Mutating a minibinder against a Saccharothrix protein

The target is a nitrile hydratase beta subunit domain-containing protein from Saccharothrix.

Target sequence: MNELDERAPKPGAQPLWTEGEFANVMHLIAKEQAPRLFAIVEEYGEREDARVAGYGLAHPHHVDVNSVEGDFHLVSQSPERARQLFGISAGSRGVRTHLVWLTNLPEGDEGEG

Starting binder: MRRRRLEDGPFYRLFAERKGVDPDEYPGYRLYIYDLAEENRLALELVDEETGEVHIMYFPVEEQ

In silico complex, binder last:
Amino acid sequence: MNELDERAPKPGAQPLWTEGEFANVMHLIAKEQAPRLFAIVEEYGEREDARVAGYGLAHPHHVDVNSVEGDFHLVSQSPERARQLFGISAGSRGVRTHLVWLTNLPEGDEGEG
Amino acid sequence: MRRRRLEDGPFYRLFAERKGVDPDEYPGYRLYIYDLAEENRLALELVDEETGEVHIMYFPVEEQ
């Protein structure tokens, strides 16, 4: 019965990470594993005004969308399918819907000289 | 009292046109919509947040 060493506290033991390092690790893991954030945006007129109808999270096999004004939750197969469903409701009012990615926006296009 | 009318939401016409559901009869319900794409219909779950009661309705999705 020589398992006492596994029970002994380690004097001065420290976590694998400092607080700052762990904060960075948590951020990186969350960012890498996060579903992709998107919005469904209604266009009024022709580029005259816009309103966000819902925000969605795109997972590998489905999306979850929360409406902004209707206070409902939609589960659908894909972001484009969710946009289409919002479009059915908006289409009767002559409003176009758009899928806008929020986490995949280009971080920087370098200007061309 | 926050009475949320379905007519204020993007799904109002789908909900109102498909069935005789009165939005004012469900002021405290949370609406969950499941896209049953293989069946070409939506499942609407109205959940009473205070009691946990659930009403499920199915609506066909018309093609645009």

All structures and outcomes here are computed predictions, not experimental measurements.

Design 1. I need a binder at least as good as the parent sequence, the best so far. Do leucine in place of Phe11, proline in place of Leu31 and valine in place of Ile33 clear that bar? Result: No, the design is predicted to fall short. All three original residues touch target Phe72, and Leu31 and Ile33 pair their backbones with the target's strand. Proline lacks an amide hydrogen and may disrupt that pairing, though no reliable pose emerges.

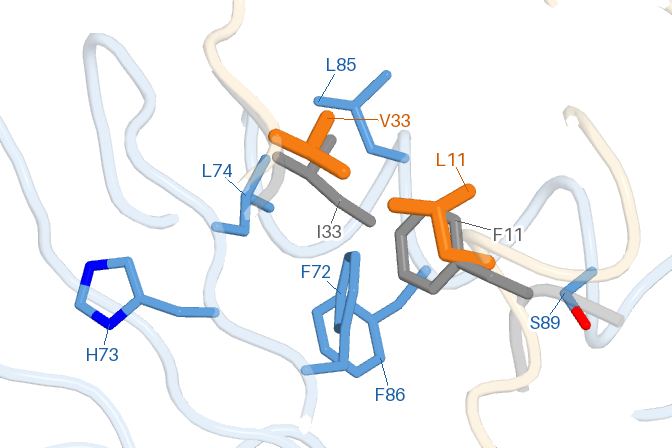
Valine 33 and leucine 11 near target Phe72 and Leu74, with old side chains gray, new ones orange and target residues blue. Throughout, dashed lines are the polar contacts of just the one model drawn; the text follows the consensus of the predictions, so the two can differ.

Design 2. Gain, loss or no change from tyrosine in place of both Phe11 and Leu31, and tryptophan in place of Ala37? Result: A predicted loss. The first two originally rest against target Phe72, and the loop residue Ala37 against target Gln77. Larger side chains may crowd these sites, but the binder's placement is uncertain.

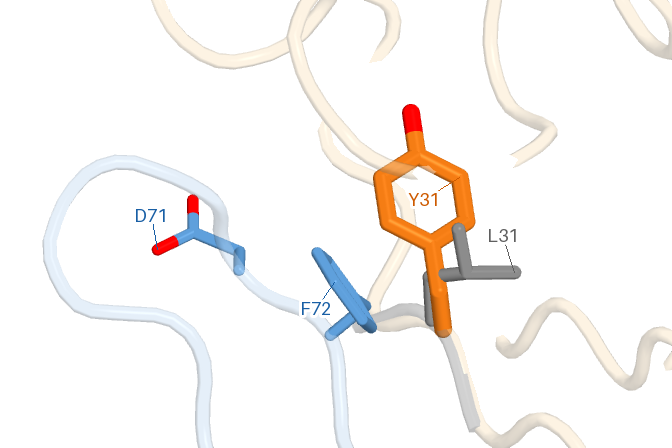
Tyrosine in place of Leu31, near target Asp71 and Phe72.

Design 3. How would the binder fare with glutamate in place of Arg30, valine in place of Leu31 and tryptophan in place of Tyr34? Result: Likely worse than the parent sequence. Val31 and Trp34 preserve the strand's contacts, but binder positions 30 and 4 lose their salt bridges to target Asp71. Repulsion between glutamate and aspartate is a plausible cause.

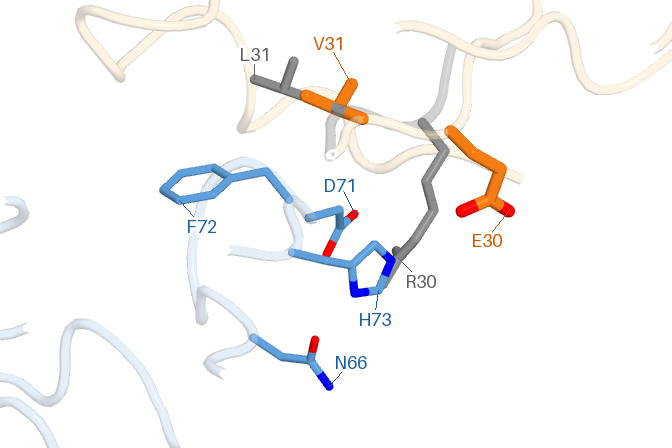
Valine 31 and glutamate 30 near target Asp71, Phe72 and His73.

Design 4. Do valine in place of Phe11, asparagine in place of Tyr32 and lysine in place of Ile33 keep up with the parent sequence? Result: No, they are predicted to fall far short. Tyr32 originally lies against target His73, while Phe11 and Ile33 cover target Phe72. No dependable pose is found, but a charge probably suits this nonpolar patch poorly.

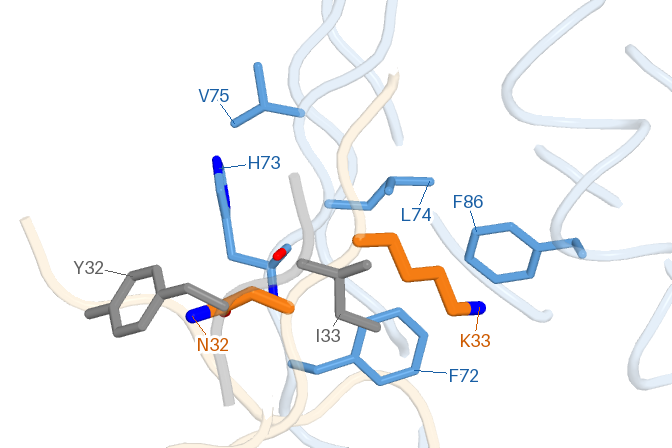
Lysine 33 and asparagine 32, overlaid on the earlier pose near target Phe72, His73 and Leu74.

Design 5. Gain, loss or no change from leucine in place of Pro10, histidine in place of Arg30 and glutamate in place of Asp35? Result: A large predicted loss. Pro10 originally touches target Phe72 and Ser89, Arg30 pairs with target Asp71, and Asp35 bonds to target Ser76 and Arg81. Histidine is mostly uncharged and glutamate may overreach, but the docking is too uncertain to tell.

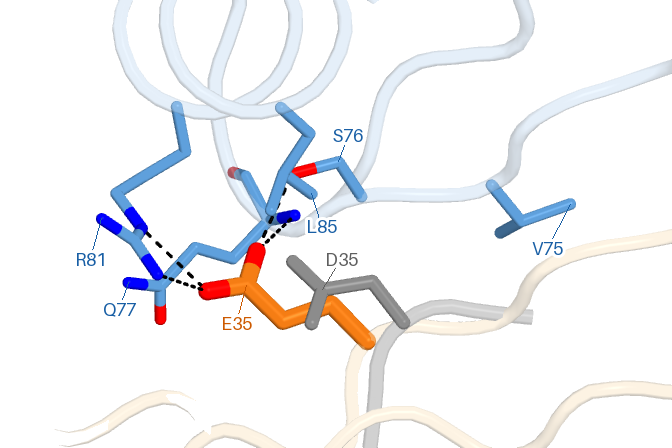
Glutamate in place of Asp35, near target Ser76 and Arg81.

Design 6. How would the binder fare with tryptophan in place of Arg13? Result: Likely on par with the parent sequence, which stays. This helix position gains a contact with target Ser89, while binder Arg4 loses its salt bridge to target Asp71. The two effects may cancel.

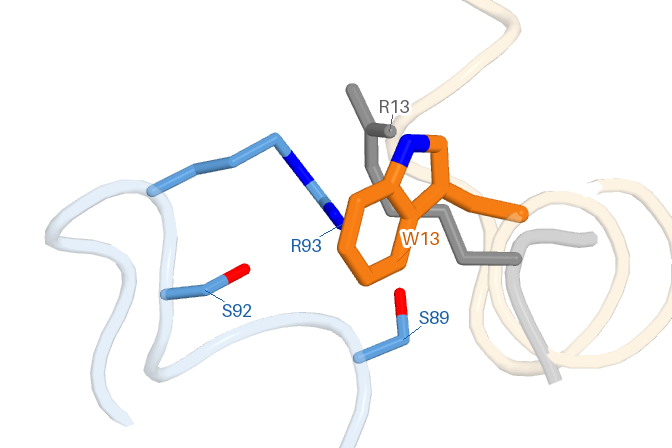
Tryptophan in place of Arg13, near target Ser89.

Design 7. Do tyrosine in place of Ile33, glutamate in place of Leu42 and asparagine in place of Val61 match the parent sequence? Result: No, they are predicted to fall far short. Ile33 originally covers target Phe72 and Leu74, and the other two meet Leu85 on the target's helix. Polar groups probably fit these greasy surfaces badly, though the model cannot settle on a pose.

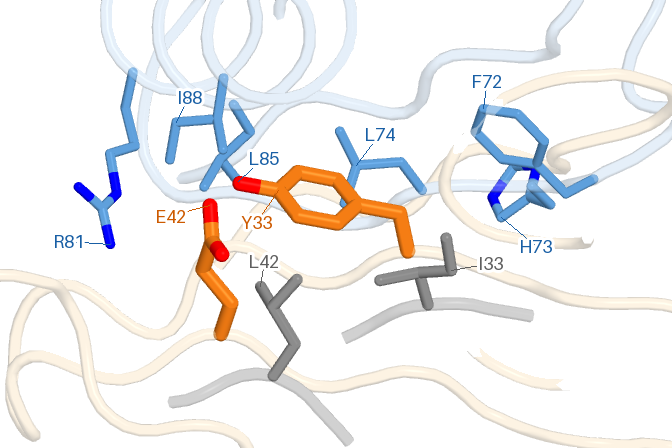
Tyrosine 33 and glutamate 42, overlaid on the earlier pose near target Leu74 and Leu85.

Design 8. Gain, loss or no change from tyrosine in place of Arg4, glutamine in place of Tyr32 and isoleucine in place of Leu42? Result: A predicted loss. The mutations remove a charge paired with target Asp71 and a ring beside target His73, and reshape a side chain touching target Leu85. Without a trustworthy pose, their effects remain unclear.

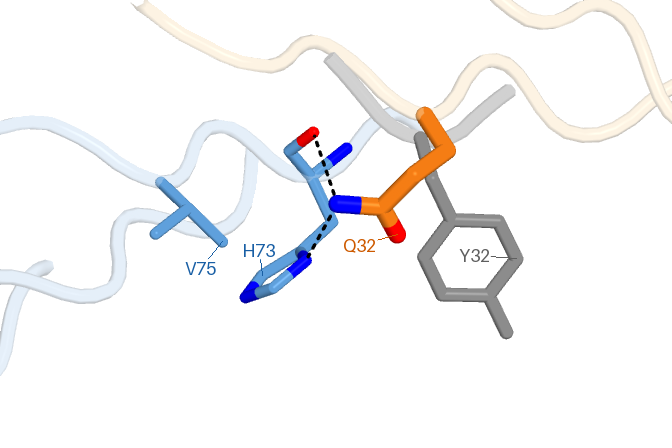
Glutamine in place of Tyr32, near target His73 and Val75.

Design 9. How would the binder fare with histidine in place of Met1, asparagine in place of Gly9 and glutamine in place of Pro10? Result: Likely better, and this becomes the parent sequence. Gln10 forms a backbone hydrogen bond with target Ser89 and touches Gly91, perhaps helped by the amide hydrogen proline lacks. Asn9 only grazes the target, and His1 makes no lasting contact. The binder shifts: its Leu6 bonds to target Asp71 as Arg4 lets go, and its Phe11 leaves target Phe72. No single mutation can be credited.

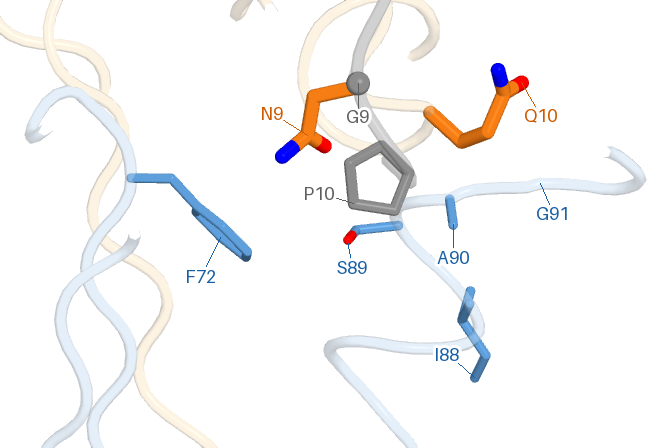
Glutamine 10 and asparagine 9 near target Phe72, Ser89 and Gly91, with the old binder overlaid on the new pose.

Design 10. Do lysine in place of Arg30, glutamine in place of Glu45 and asparagine in place of Asp48 match the parent sequence? Result: Yes, they are predicted to surpass it and are carried forward. Position 30 trades a hydrogen bond to the backbone of target Gly70 for contact with Asp71. The other two sit away from the interface on the second strand, though removing their negative charges might help near the target's acidic loop.

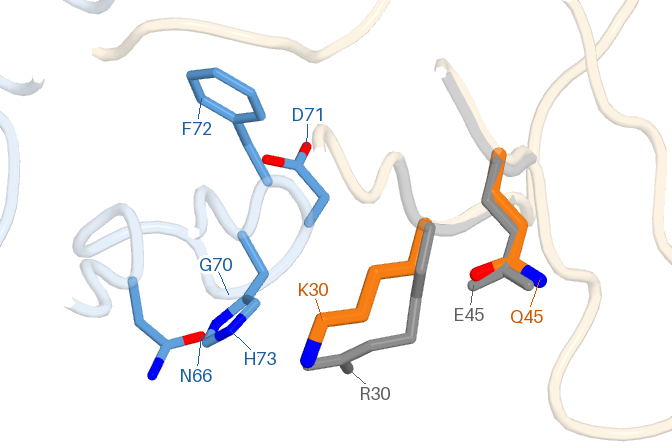
Lysine 30 and glutamine 45, with target Gly70, Asp71 and Phe72.

Design 11. Gain, loss or no change from glycine in place of Asn40? Result: No change is predicted, so Asn40 stays. Neither residue holds a contact with the target. Binder Arg2 and Arg4 newly touch target Asp49 and Arg51 respectively, without evident benefit.

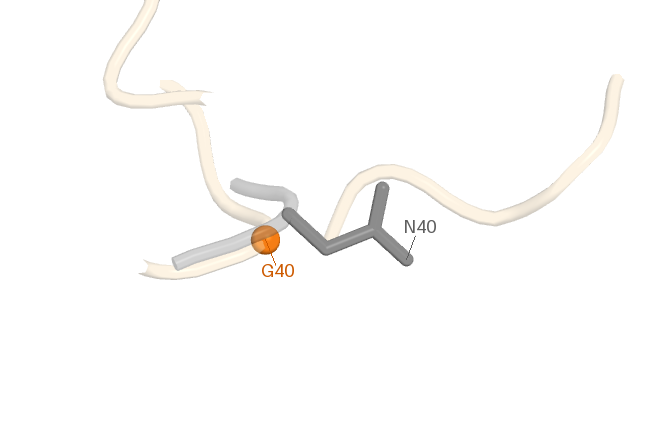
Glycine in place of Asn40, with no target residue nearby.

Design 12. How would the binder fare with phenylalanine in place of Asn9, and arginine in place of both Gln10 and Lys30? Result: Likely far worse than the parent sequence. Phe9 settles against target Phe72 and Ser89, and Arg30 returns to target Gly70. However, Arg10 loses the backbone bond to target Ser89, and binder Phe11 leaves target Leu85. A looser hold on the target's helix may outweigh the added packing.

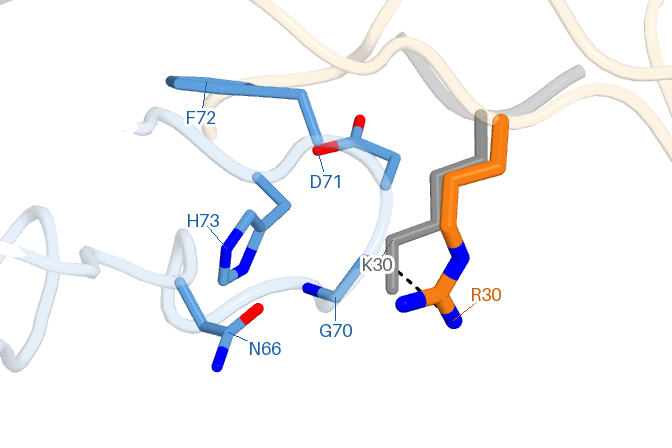
Arginine in place of Lys30, near target Gly70 and Asp71.

Design 13. Do asparagine in place of Arg3, threonine in place of Asn9 and phenylalanine in place of Asp35 match the parent sequence? Result: No, they are predicted to fall far short. In the parent, Arg3 touches target Glu69 and Asn9 brushes target Phe72. Phenylalanine cannot reproduce Asp35's side-chain bonds to target Ser76 and Arg81, a plausible cause, although the new pose is unresolved.

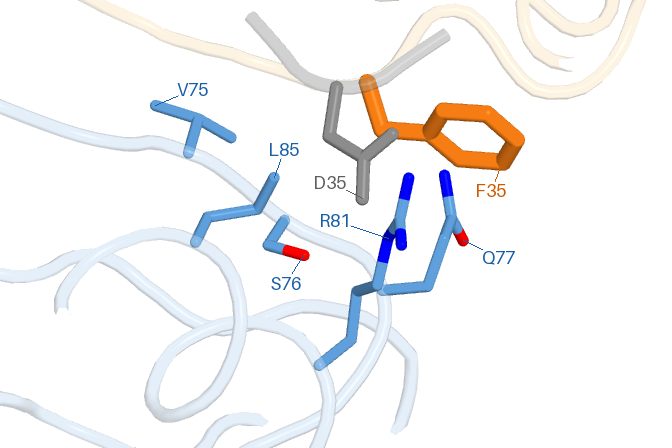
Phenylalanine in place of Asp35, overlaid on the earlier pose near target Ser76 and Arg81.

Design 14. Gain, loss or no change from lysine in place of Arg4, tyrosine in place of Phe11 and isoleucine in place of Leu31? Result: A large predicted loss. Lys4 keeps none of Arg4's contacts, including those with target Glu42, Tyr44 and Glu69. Tyr11 merely skims target Ile88, where Phe11 also meets Leu85 and Ser89, perhaps because its hydroxyl resists burial. Ile31 loses the backbone bond to target Asp71, and the binder moves.

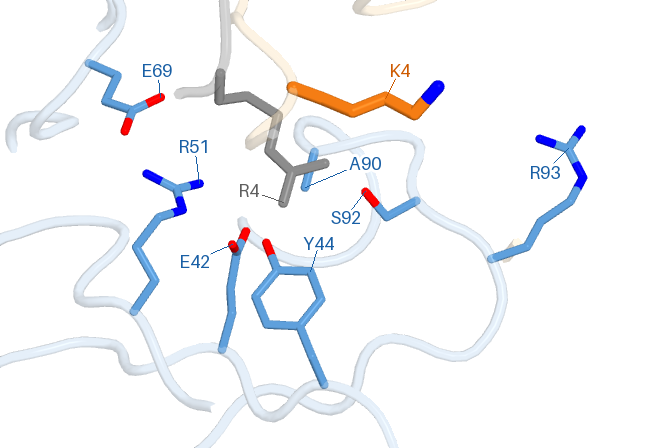
Lysine in place of Arg4, near target Glu42, Tyr44 and Glu69.

Design 15. How would the binder fare with arginine in place of Leu14? Result: Likely on par with the parent sequence, so Leu14 stays. Neither side chain engages the target from this helix position, which may explain the tolerance.

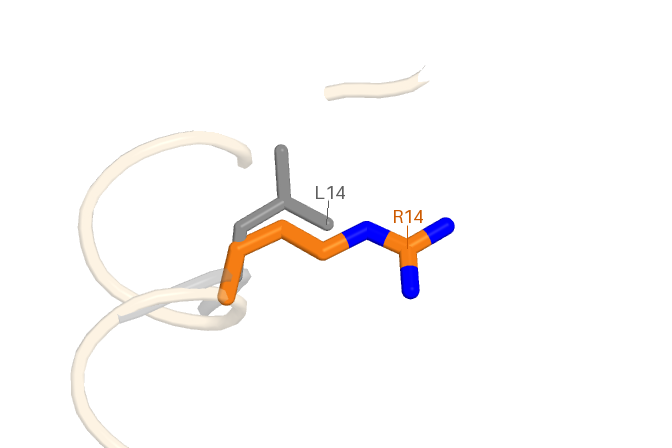
Arginine in place of Leu14, with no target residue nearby.

Design 16. Does valine in place of Ala16 match the parent sequence? Result: Yes, it is predicted to surpass it and is kept. This helix position has no stable target contact either way, so the effect is presumably indirect. Binder Arg5 gains a salt bridge to target Asp71 and binder Asp8 reaches target Gly70, though close to the like-charged Glu69. Binder Arg2 releases target Tyr44 and Arg51, and Arg4 releases target Glu42. These exchanges do not clearly explain the gain.

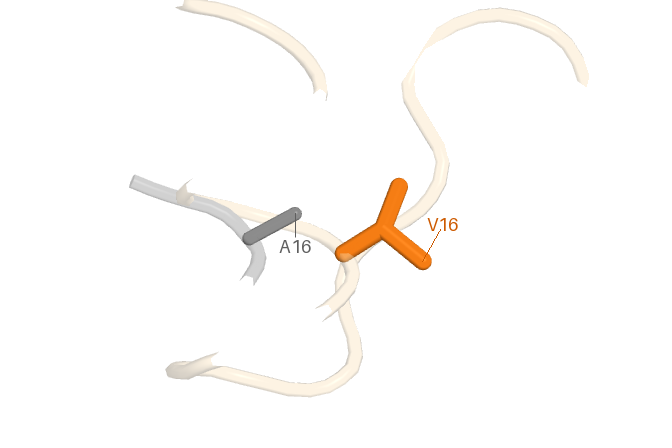
Valine in place of Ala16, with no target residue nearby.

Design 16 is the overall best, predicted to be far better than the start. It carries His1, Asn9, Gln10, Val16, Lys30, Gln45 and Asn48.

Final binder: HRRRRLEDNQFYRLFVERKGVDPDEYPGYKLYIYDLAEENRLALQLVNEETGEVHIMYFPVEEQ

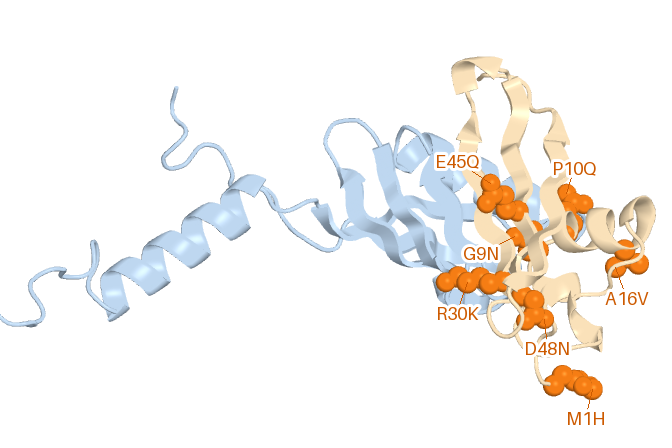
The final complex, with the target pale blue, the binder pale orange and mutated side chains as orange spheres.

The predictions favor a binder strand, positions 31 to 35, paired with the target's backbone at Asp71, His73 and Val75. Nonpolar Leu31 and Ile33 cover target Phe72 and Leu74, aromatic Tyr32 and Tyr34 meet target His73 and Val75, and the short, acidic Asp35 engages target Ser76 and Arg81. Against the target's helix, they favor binder Gln10 at Ser89, Phe11 at Ile88 and Leu42 at Leu85. Positive side chains, binder Arg5 and Lys30, appear to suit the region around target Asp71.

They disfavor proline in the paired strand, an acid at position 30, polar groups at positions 33 and 42, and replacing Phe11 or Asp35. Each of those changes comes bundled with others, so the individual warnings remain inferences.